# Design review: a minibinder against a polymorphic toxin immunity protein

The target is immunity protein 8 of a polymorphic toxin system from Betaproteobacteria, possibly a single domain of it. The site combines a face of beta strands with an acidic, aromatic loop at the C terminus. Two helices of a 76-residue minibinder lie against it.

Target sequence: MKAKVKSFDLGGTVGVFEYVPEDQDCFCLWMTFVIGSVVSDGGDYFRLMICTPGWLKNNLAYMSWGRHMLIVNDGYKPQSIIDYVGEFLASLDEKDWPALAAKISRVMEWEFEDYKN

Starting binder: MARRKRLKLTDYQGFEVSMSLKRELRRAGVDDKTARRIHVAVRMLPQGEDVDYDAVVELLREHGIDFEEIVREVRQ

Predicted structure:
């Protein structure tokens, strides 16, 4: 089973391609994706924290876990982010959706993360 | 018959509703199998096809969960 991105947004009134950070070297935002099987309509919600090294340096405590995070070190480039997620999904092939979504959950926050079967 | 209410959410809002619902279902002691079924029903509300909005609200109220408050808080 292969997965693909079905949709994505930032949650505000500004589109993913219209958003401009005030500081290209210092931002942190959540990007939400709908990801599902290539053969079905729709999918599940996943969330990815997109942040810069500058933001991390200024906002993290001495130690922080780096879960569900994509570190970007050359400004806000939304098409590059979406393509990078797509490349990761292209590297996966699992027997069913729960197995596939569990692999995606290694890098993105899955809405059903930690649910028992 | 009255028109079924459709719940329009962005993907961001949908994720936030799902996470809030997850917390409330666990606080209410709902088992994960039942919780998944409820999440599926809620997921179908934005599409407005096979899920009755008022039925979902009532089901959640039976578990002590105010679904309309969850949606209201996410939309702020």
């Amino acid at each position: 089973m292969k997965a693909k991105v079905k949709s994505f947004d930032l949650g505000g009134t500004v589109g993913v391609f219209e958003y401009v950070p005030e500081d290209q070297d210092c931002f942190c935002l959540w990007m939400t994706f709908v990801i599902g099987s290539v053969v079905s309509d729709g999918g599940d919600y996943f969330r990815l924290m997109i942040c810069t090294p500058g933001w991390l340096k200024n906002n993290l405590a001495y130690m922080s876990w780096g879960r569900h995070m994509l570190i970007v070190n050359d400004g806000y480039k939304p098409q590059s982010i979406i393509d990078y997620v797509g490349e990761f999904l292209a590297s996966l092939d699992e027997k069913d959706w729960p197995a596939l979504a569990a692999k995606i959950s290694r890098v993105m926050e899955w809405e059903f993360e930690d649910y028992k079967n | 018959m009255a028109r079924r209410k459709r719940l329009k959410l962005t993907d961001y809002q949908g994720f936030e509703v799902s996470m809030s619902l997850k917390r409330e279902l666990r606080r209410a002691g709902v088992d994960d199998k039942t919780a998944r079924r409820i999440h599926v029903a809620v997921r179908m509300l934005p599409q407005g096809e096979d899920v009755d909005y008022d039925a979902v609200v009532e089901l959640l109220r039976e578990h002590g969960i105010d679904f309309e408050e969850i949606v209201r808080e996410v939309r702020q």

Every structure and effect described here comes from computational prediction, not from measurement. Each candidate is compared with the parent sequence, meaning the best design so far, and all replacements are in the binder.

## The strand face around target Asp9

The first candidate is Asp11Tyr/Arg43Asn. Asp11, on helix 1, hydrogen bonds to target Ser7 and the Phe8 backbone, forms a backbone hydrogen bond with the like-charged Asp9, and rests against Thr32, Val34 and Tyr45. Arg43, on helix 2, bonds to the target's Gly43 backbone and lies on Tyr45. The pair is predicted to be damaging. The model cannot place this binder reliably, and either added bulk at 11 or shortened reach at 43 could be responsible.

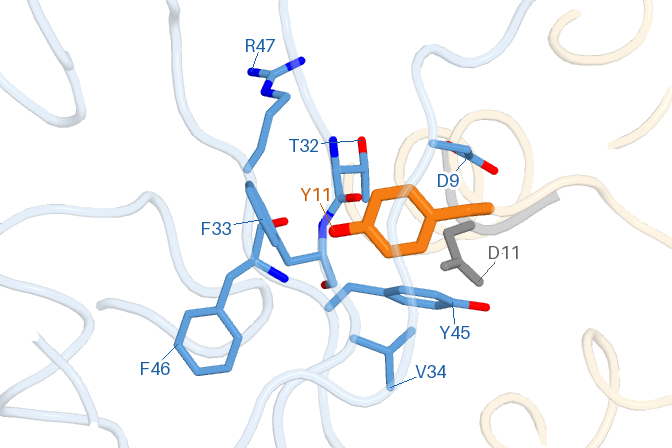
Asp11Tyr laid onto the parent's pose near target Asp9, Thr32, Val34 and Tyr45, with the old side chain gray, the new one orange and target residues blue. These views use one predicted model apiece and draw its polar contacts as dashes; the discussion ignores those that don't recur across predictions.

Asp11Leu changes only the aspartate that bonds to target Ser7 and Phe8. It is predicted to be tolerated, scoring level with the parent, which stays in place. Leucine keeps the backbone bond to Asp9 and packs against Ser7, Phe8, Asp9, Thr32 and Val34. Packing and relief of charge repulsion may offset the lost hydrogen bonds.

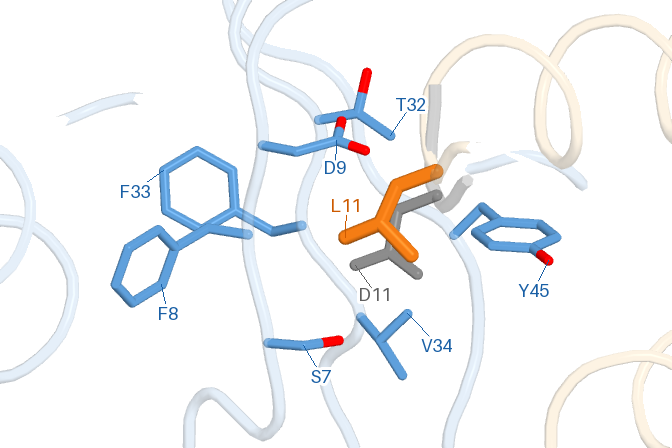
Asp11Leu beside target Ser7, Phe8, Asp9, Thr32 and Val34.

## The C-terminal loop and the Tyr45 surface

Ala35Tyr enlarges a helix 2 residue that sits against target Tyr115. Predicted binding is weaker. No dependable pose emerges, but a plausible reading is that a second ring does not fit where a methyl group meets the tyrosine.

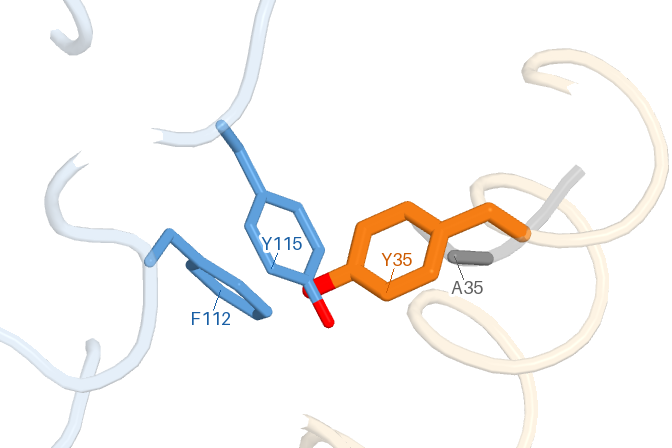
Ala35Tyr overlaid on the parent's pose, with target Phe112 and Tyr115.

Phe15Ile/Ser18Lys alters the middle of helix 1. Phe15 lies across target Thr32, Tyr45, Phe46, Arg47, Glu109 and Glu111, while Ser18 hydrogen bonds to Glu111. This candidate scores below the parent, and its placement is uncertain. Isoleucine may cover the broad patch less well than a flat ring, though the lysine could also be at fault.

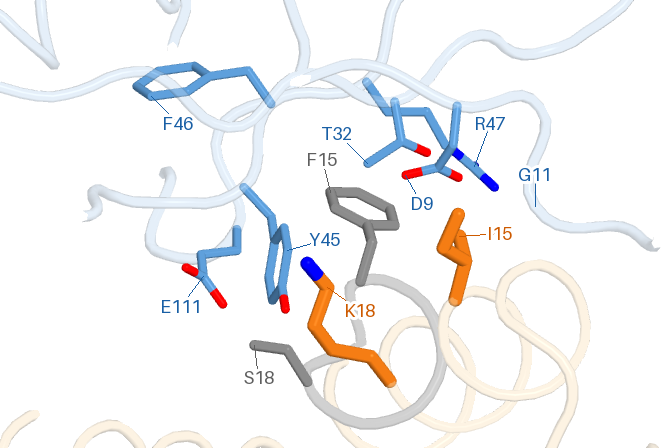
Phe15Ile/Ser18Lys near target Thr32, Tyr45, Phe46, Arg47 and Glu111.

Gly14Val/Phe15Pro replaces the same ring along with a glycine that grazes target Tyr45. The result is a predicted loss, again without a trustworthy pose. Proline removes the aromatic surface and tends to disrupt helices, and valine may crowd Tyr45; their effects cannot be separated.

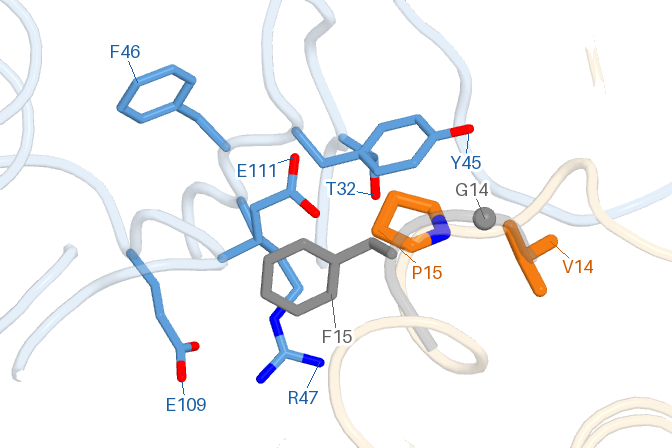
Gly14Val/Phe15Pro superimposed on the parent's pose, with target Tyr45, Phe46, Arg47 and Glu111.

In Arg26Met/Arg36Ser, both original arginines lean on target Tyr115, and Arg26 also bonds to the Asp114 backbone. The combination is expected to reduce affinity. The binding geometry is unresolved, but removing positive charge and long side chains beside an acidic, aromatic loop is a reasonable explanation.

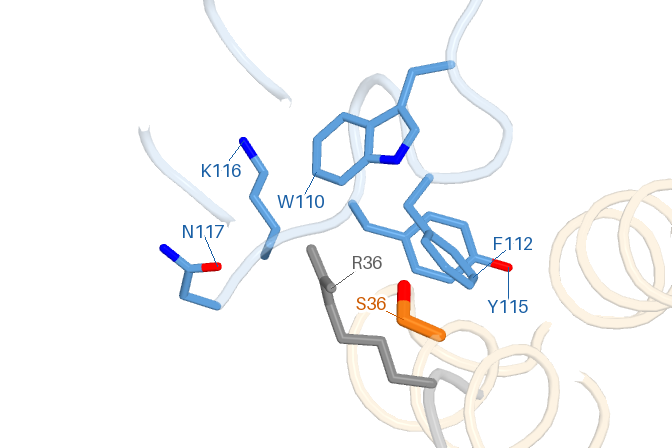
Arg36Ser placed on the parent's pose, near target Phe112, Tyr115 and Lys116.

Tyr12Ser/Phe15Trp returns to helix 1. Tyr12 makes a backbone bond to target Asp9 and touches Leu10 and Gly11, while Phe15 covers the patch around Tyr45. The predicted gain is large, and this becomes the parent sequence. Ser12 keeps the backbone bond and adds hydrogen bonds to Asp9, Thr32 and the Gly11 backbone. Trp15 spans Tyr45, Phe46, Arg47, Glu109, Trp110 and Glu111. Elsewhere, binder Lys22 and Arg26 gain salt bridges to target Asp114, while Glu16 loses its bridge to target Arg47. A small polar group and a broader ring both seem to suit their surroundings, but neither is tested alone.

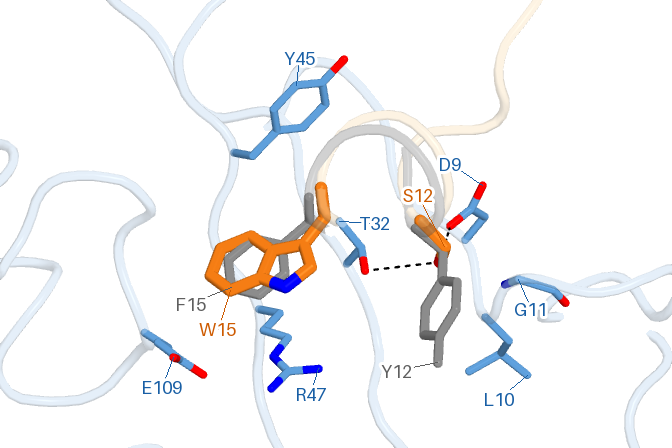
Tyr12Ser/Phe15Trp with target Asp9, Gly11, Thr32, Tyr45, Arg47 and Glu109.

Lys22His/Arg36Ala involves residues on both helices. Lys22 bonds to the target's Glu111 backbone, pairs with Asp114 and touches Tyr115; Arg36 lies along Phe112 and Tyr115. Predicted binding is much weaker, and the model settles on no convincing arrangement. As with the earlier arginine pair, the loop probably misses long, positively charged partners.

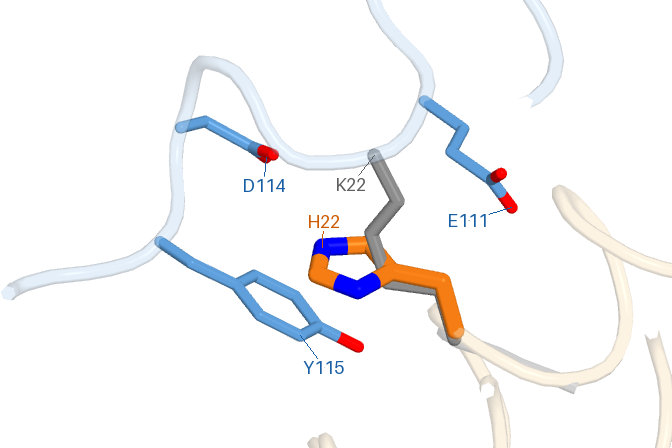
Lys22His laid over the parent's pose, with target Glu111, Asp114 and Tyr115.

Ser18His/Ala35Gly changes the serine bonded to target Glu111 and the alanine against Tyr115. It scores below the parent. His18 bonds to both the side chain and backbone of Glu111 and reaches Phe112, whereas Gly35 hardly meets Tyr115. Lost packing or glycine's poor helix propensity may outweigh the added contacts, although histidine could carry its own cost.

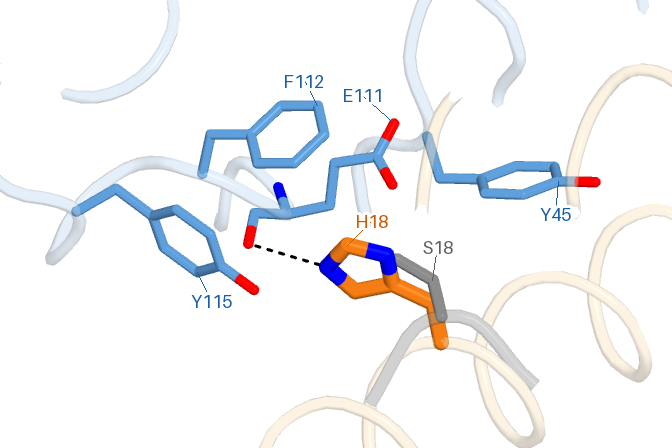
Ser18His next to target Glu111, Phe112 and Tyr115.

## Target Arg47 and the interface rim

Glu16Lys/Asp32Ala replaces a glutamate that now only brushes target Arg47 and an aspartate that rests on Tyr115 and bonds to the Lys116 backbone. A loss is predicted. Lys16 finds no stable partner, Ala32 only skims Lys116, and binder Arg26 loses its bonds to Asp114. A looser hold on the loop may be the cause, as may positive charge near Arg47.

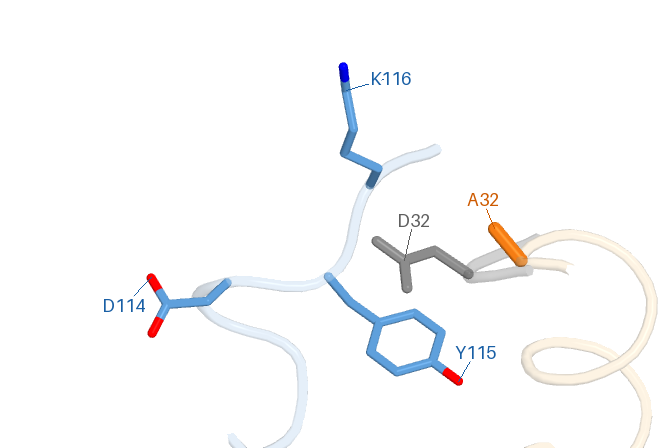
Asp32Ala beside target Asp114, Tyr115 and Lys116.

Gln47Asp changes a helix 2 residue with no persistent target contact. It is predicted to be advantageous and is carried forward. Asp47 also stays clear of the target. Binder Lys22 gains a bond to the Glu113 backbone, Val40 meets Phe112 and Arg43 meets Glu111, while the salt bridges to Asp114 disappear. The effect seems indirect, and the contacts do not establish its cause.

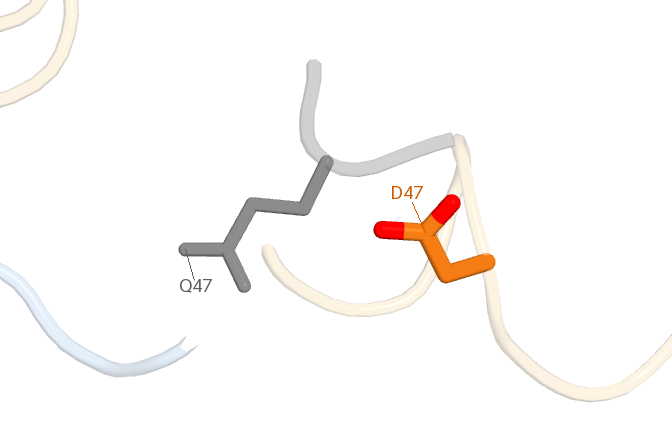
Gln47Asp with the old binder laid onto the new pose, and no target residue near enough to draw.

Glu16Tyr replaces a glutamate that, in this parent, again forms a salt bridge with target Arg47. The replacement is expected to reduce affinity. Tyr16 makes only glancing contact with Arg47. Along the loop, binder Asp32 and His39 lose packing on Lys116 and Tyr115 respectively, although the Asp114 bridges return. The bulky ring may shift the binder's seating.

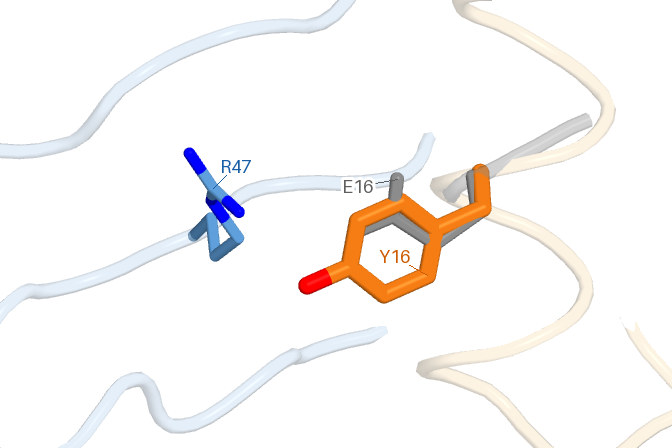
Glu16Tyr near target Arg47.

Pro46Leu alters another helix 2 position without a lasting target contact. It scores above the parent and takes its place. Leu46 just reaches target Tyr45, binder Ala35 gains packing on Tyr115, and Arg43 loses contact with Phe112. So little new contact suggests that the benefit may come from removing a proline from the helix.

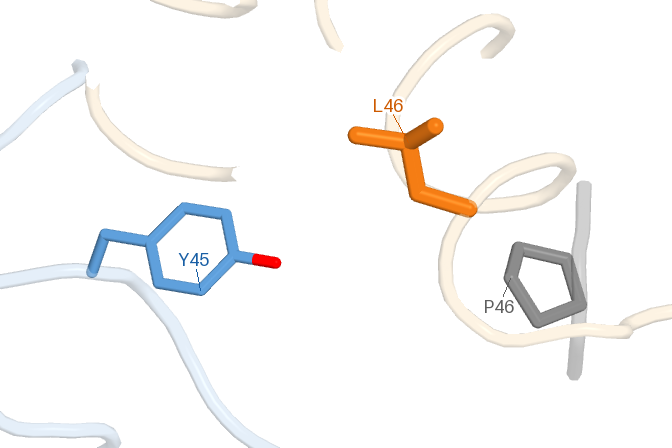
Pro46Leu near target Tyr45, with the old binder laid onto the new pose.

## Polar contacts along the strands and loop

Asp11Ala/His39Arg changes both ends of the site. Asp11 still bonds to target Ser7, Phe8 and Asp9, while His39 hydrogen bonds to Glu111 and Tyr115 and packs against them and Phe112. The pair is predicted to be severely damaging. Ala11 keeps the backbone bond to Asp9 and touches Thr32 and Phe33, but loses the Ser7 and Phe8 bonds. Arg39 retains Phe112 and Tyr115 yet bonds to Glu111 only through that residue's backbone, and binder Lys22 loses contacts with the loop. Either disturbed network could account for the drop.

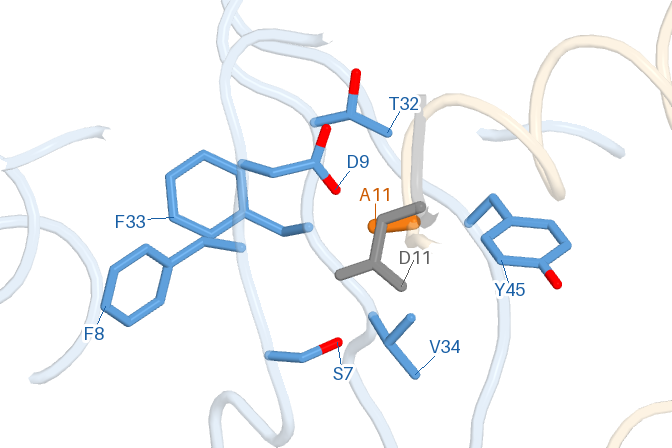
Asp11Ala among target Ser7, Phe8, Asp9, Thr32 and Phe33.

Glu16Gln neutralizes the partner of target Arg47. It is predicted to be tolerated, with no clear change, so the parent is retained. Gln16 holds no regular target contact. The salt bridge therefore appears dispensable, and the earlier tyrosine penalty more likely reflects the ring than the missing charge.

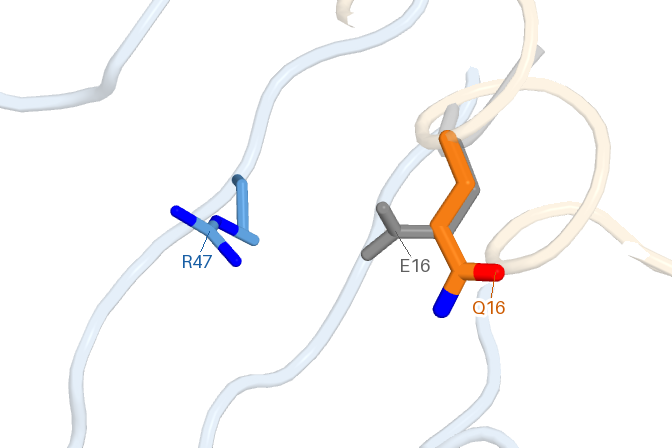
Glu16Gln beside target Arg47.

Asp11Leu is now tried in the current parent, where the aspartate bonds to target Ser7, Phe8 and Asp9 and touches Thr32 and Val34. Predicted binding is far weaker. Leucine packs much as it did before and keeps the Asp9 backbone bond. Farther away, binder Ser18, Lys22 and Asp32 lose contacts with Glu111, Glu113 and Lys116 respectively, while Lys22 and Arg26 gain bonds to Asp114. Local contacts do not explain why this replacement was neutral earlier. Perhaps the aspartate's hydrogen bonds matter more once Ser12 and Trp15 are in place.

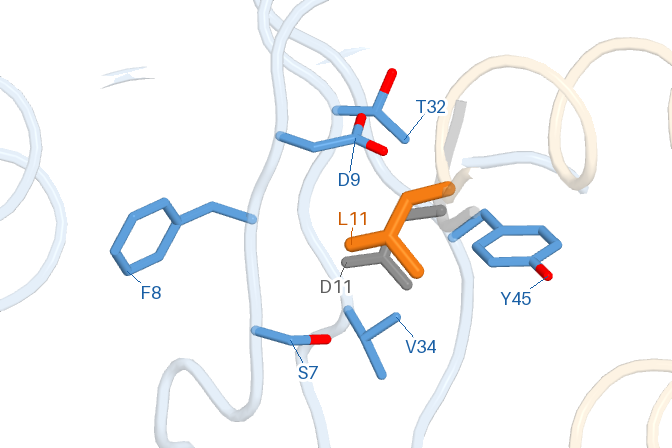
Asp11Leu in the later parent, with target Ser7, Phe8, Asp9, Thr32 and Val34.

## What this target wants

The best design carries Tyr12Ser/Phe15Trp/Pro46Leu/Gln47Asp. It scores far above the starting binder, and its interface is predicted with confidence.

Final binder: MARRKRLKLTDSQGWEVSMSLKRELRRAGVDDKTARRIHVAVRMLLDGEDVDYDAVVELLREHGIDFEEIVREVRQ

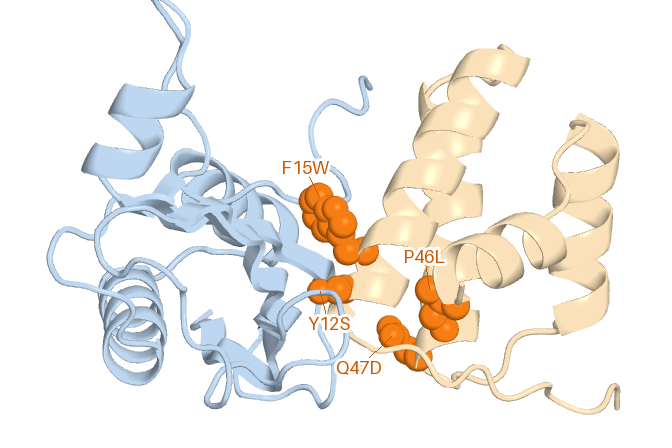
The final complex, with the target pale blue, the binder pale orange and side chains that differ from the start as orange spheres.

On the strand face, the predictions favor small hydrogen-bonding side chains, binder Asp11 and Ser12, facing target Ser7, Phe8, Asp9 and Thr32. They favor a broad aromatic at binder position 15, with tryptophan covering the patch from target Tyr45 to Glu111. The support for Ser12 and Trp15 is joint.

Along the loop, the favored designs keep binder Ser18 and His39 bonded to target Glu111, with long basic side chains at 22, 26, 36 and 43 and Asp32 at the Lys116 backbone. Most of this evidence comes from paired replacements. Alanine suits position 35 against Tyr115. At the rim, leucine at 46 and aspartate at 47 are favored despite little or no direct contact, and position 16 accepts glutamate or glutamine.

The predictions argue against tyrosine at 16 or 35, losing the ring at 15, and stripping basic residues from around the loop. They also argue against leucine at 11 in the improved binder, a reminder that tolerance in one parent need not carry over to the next.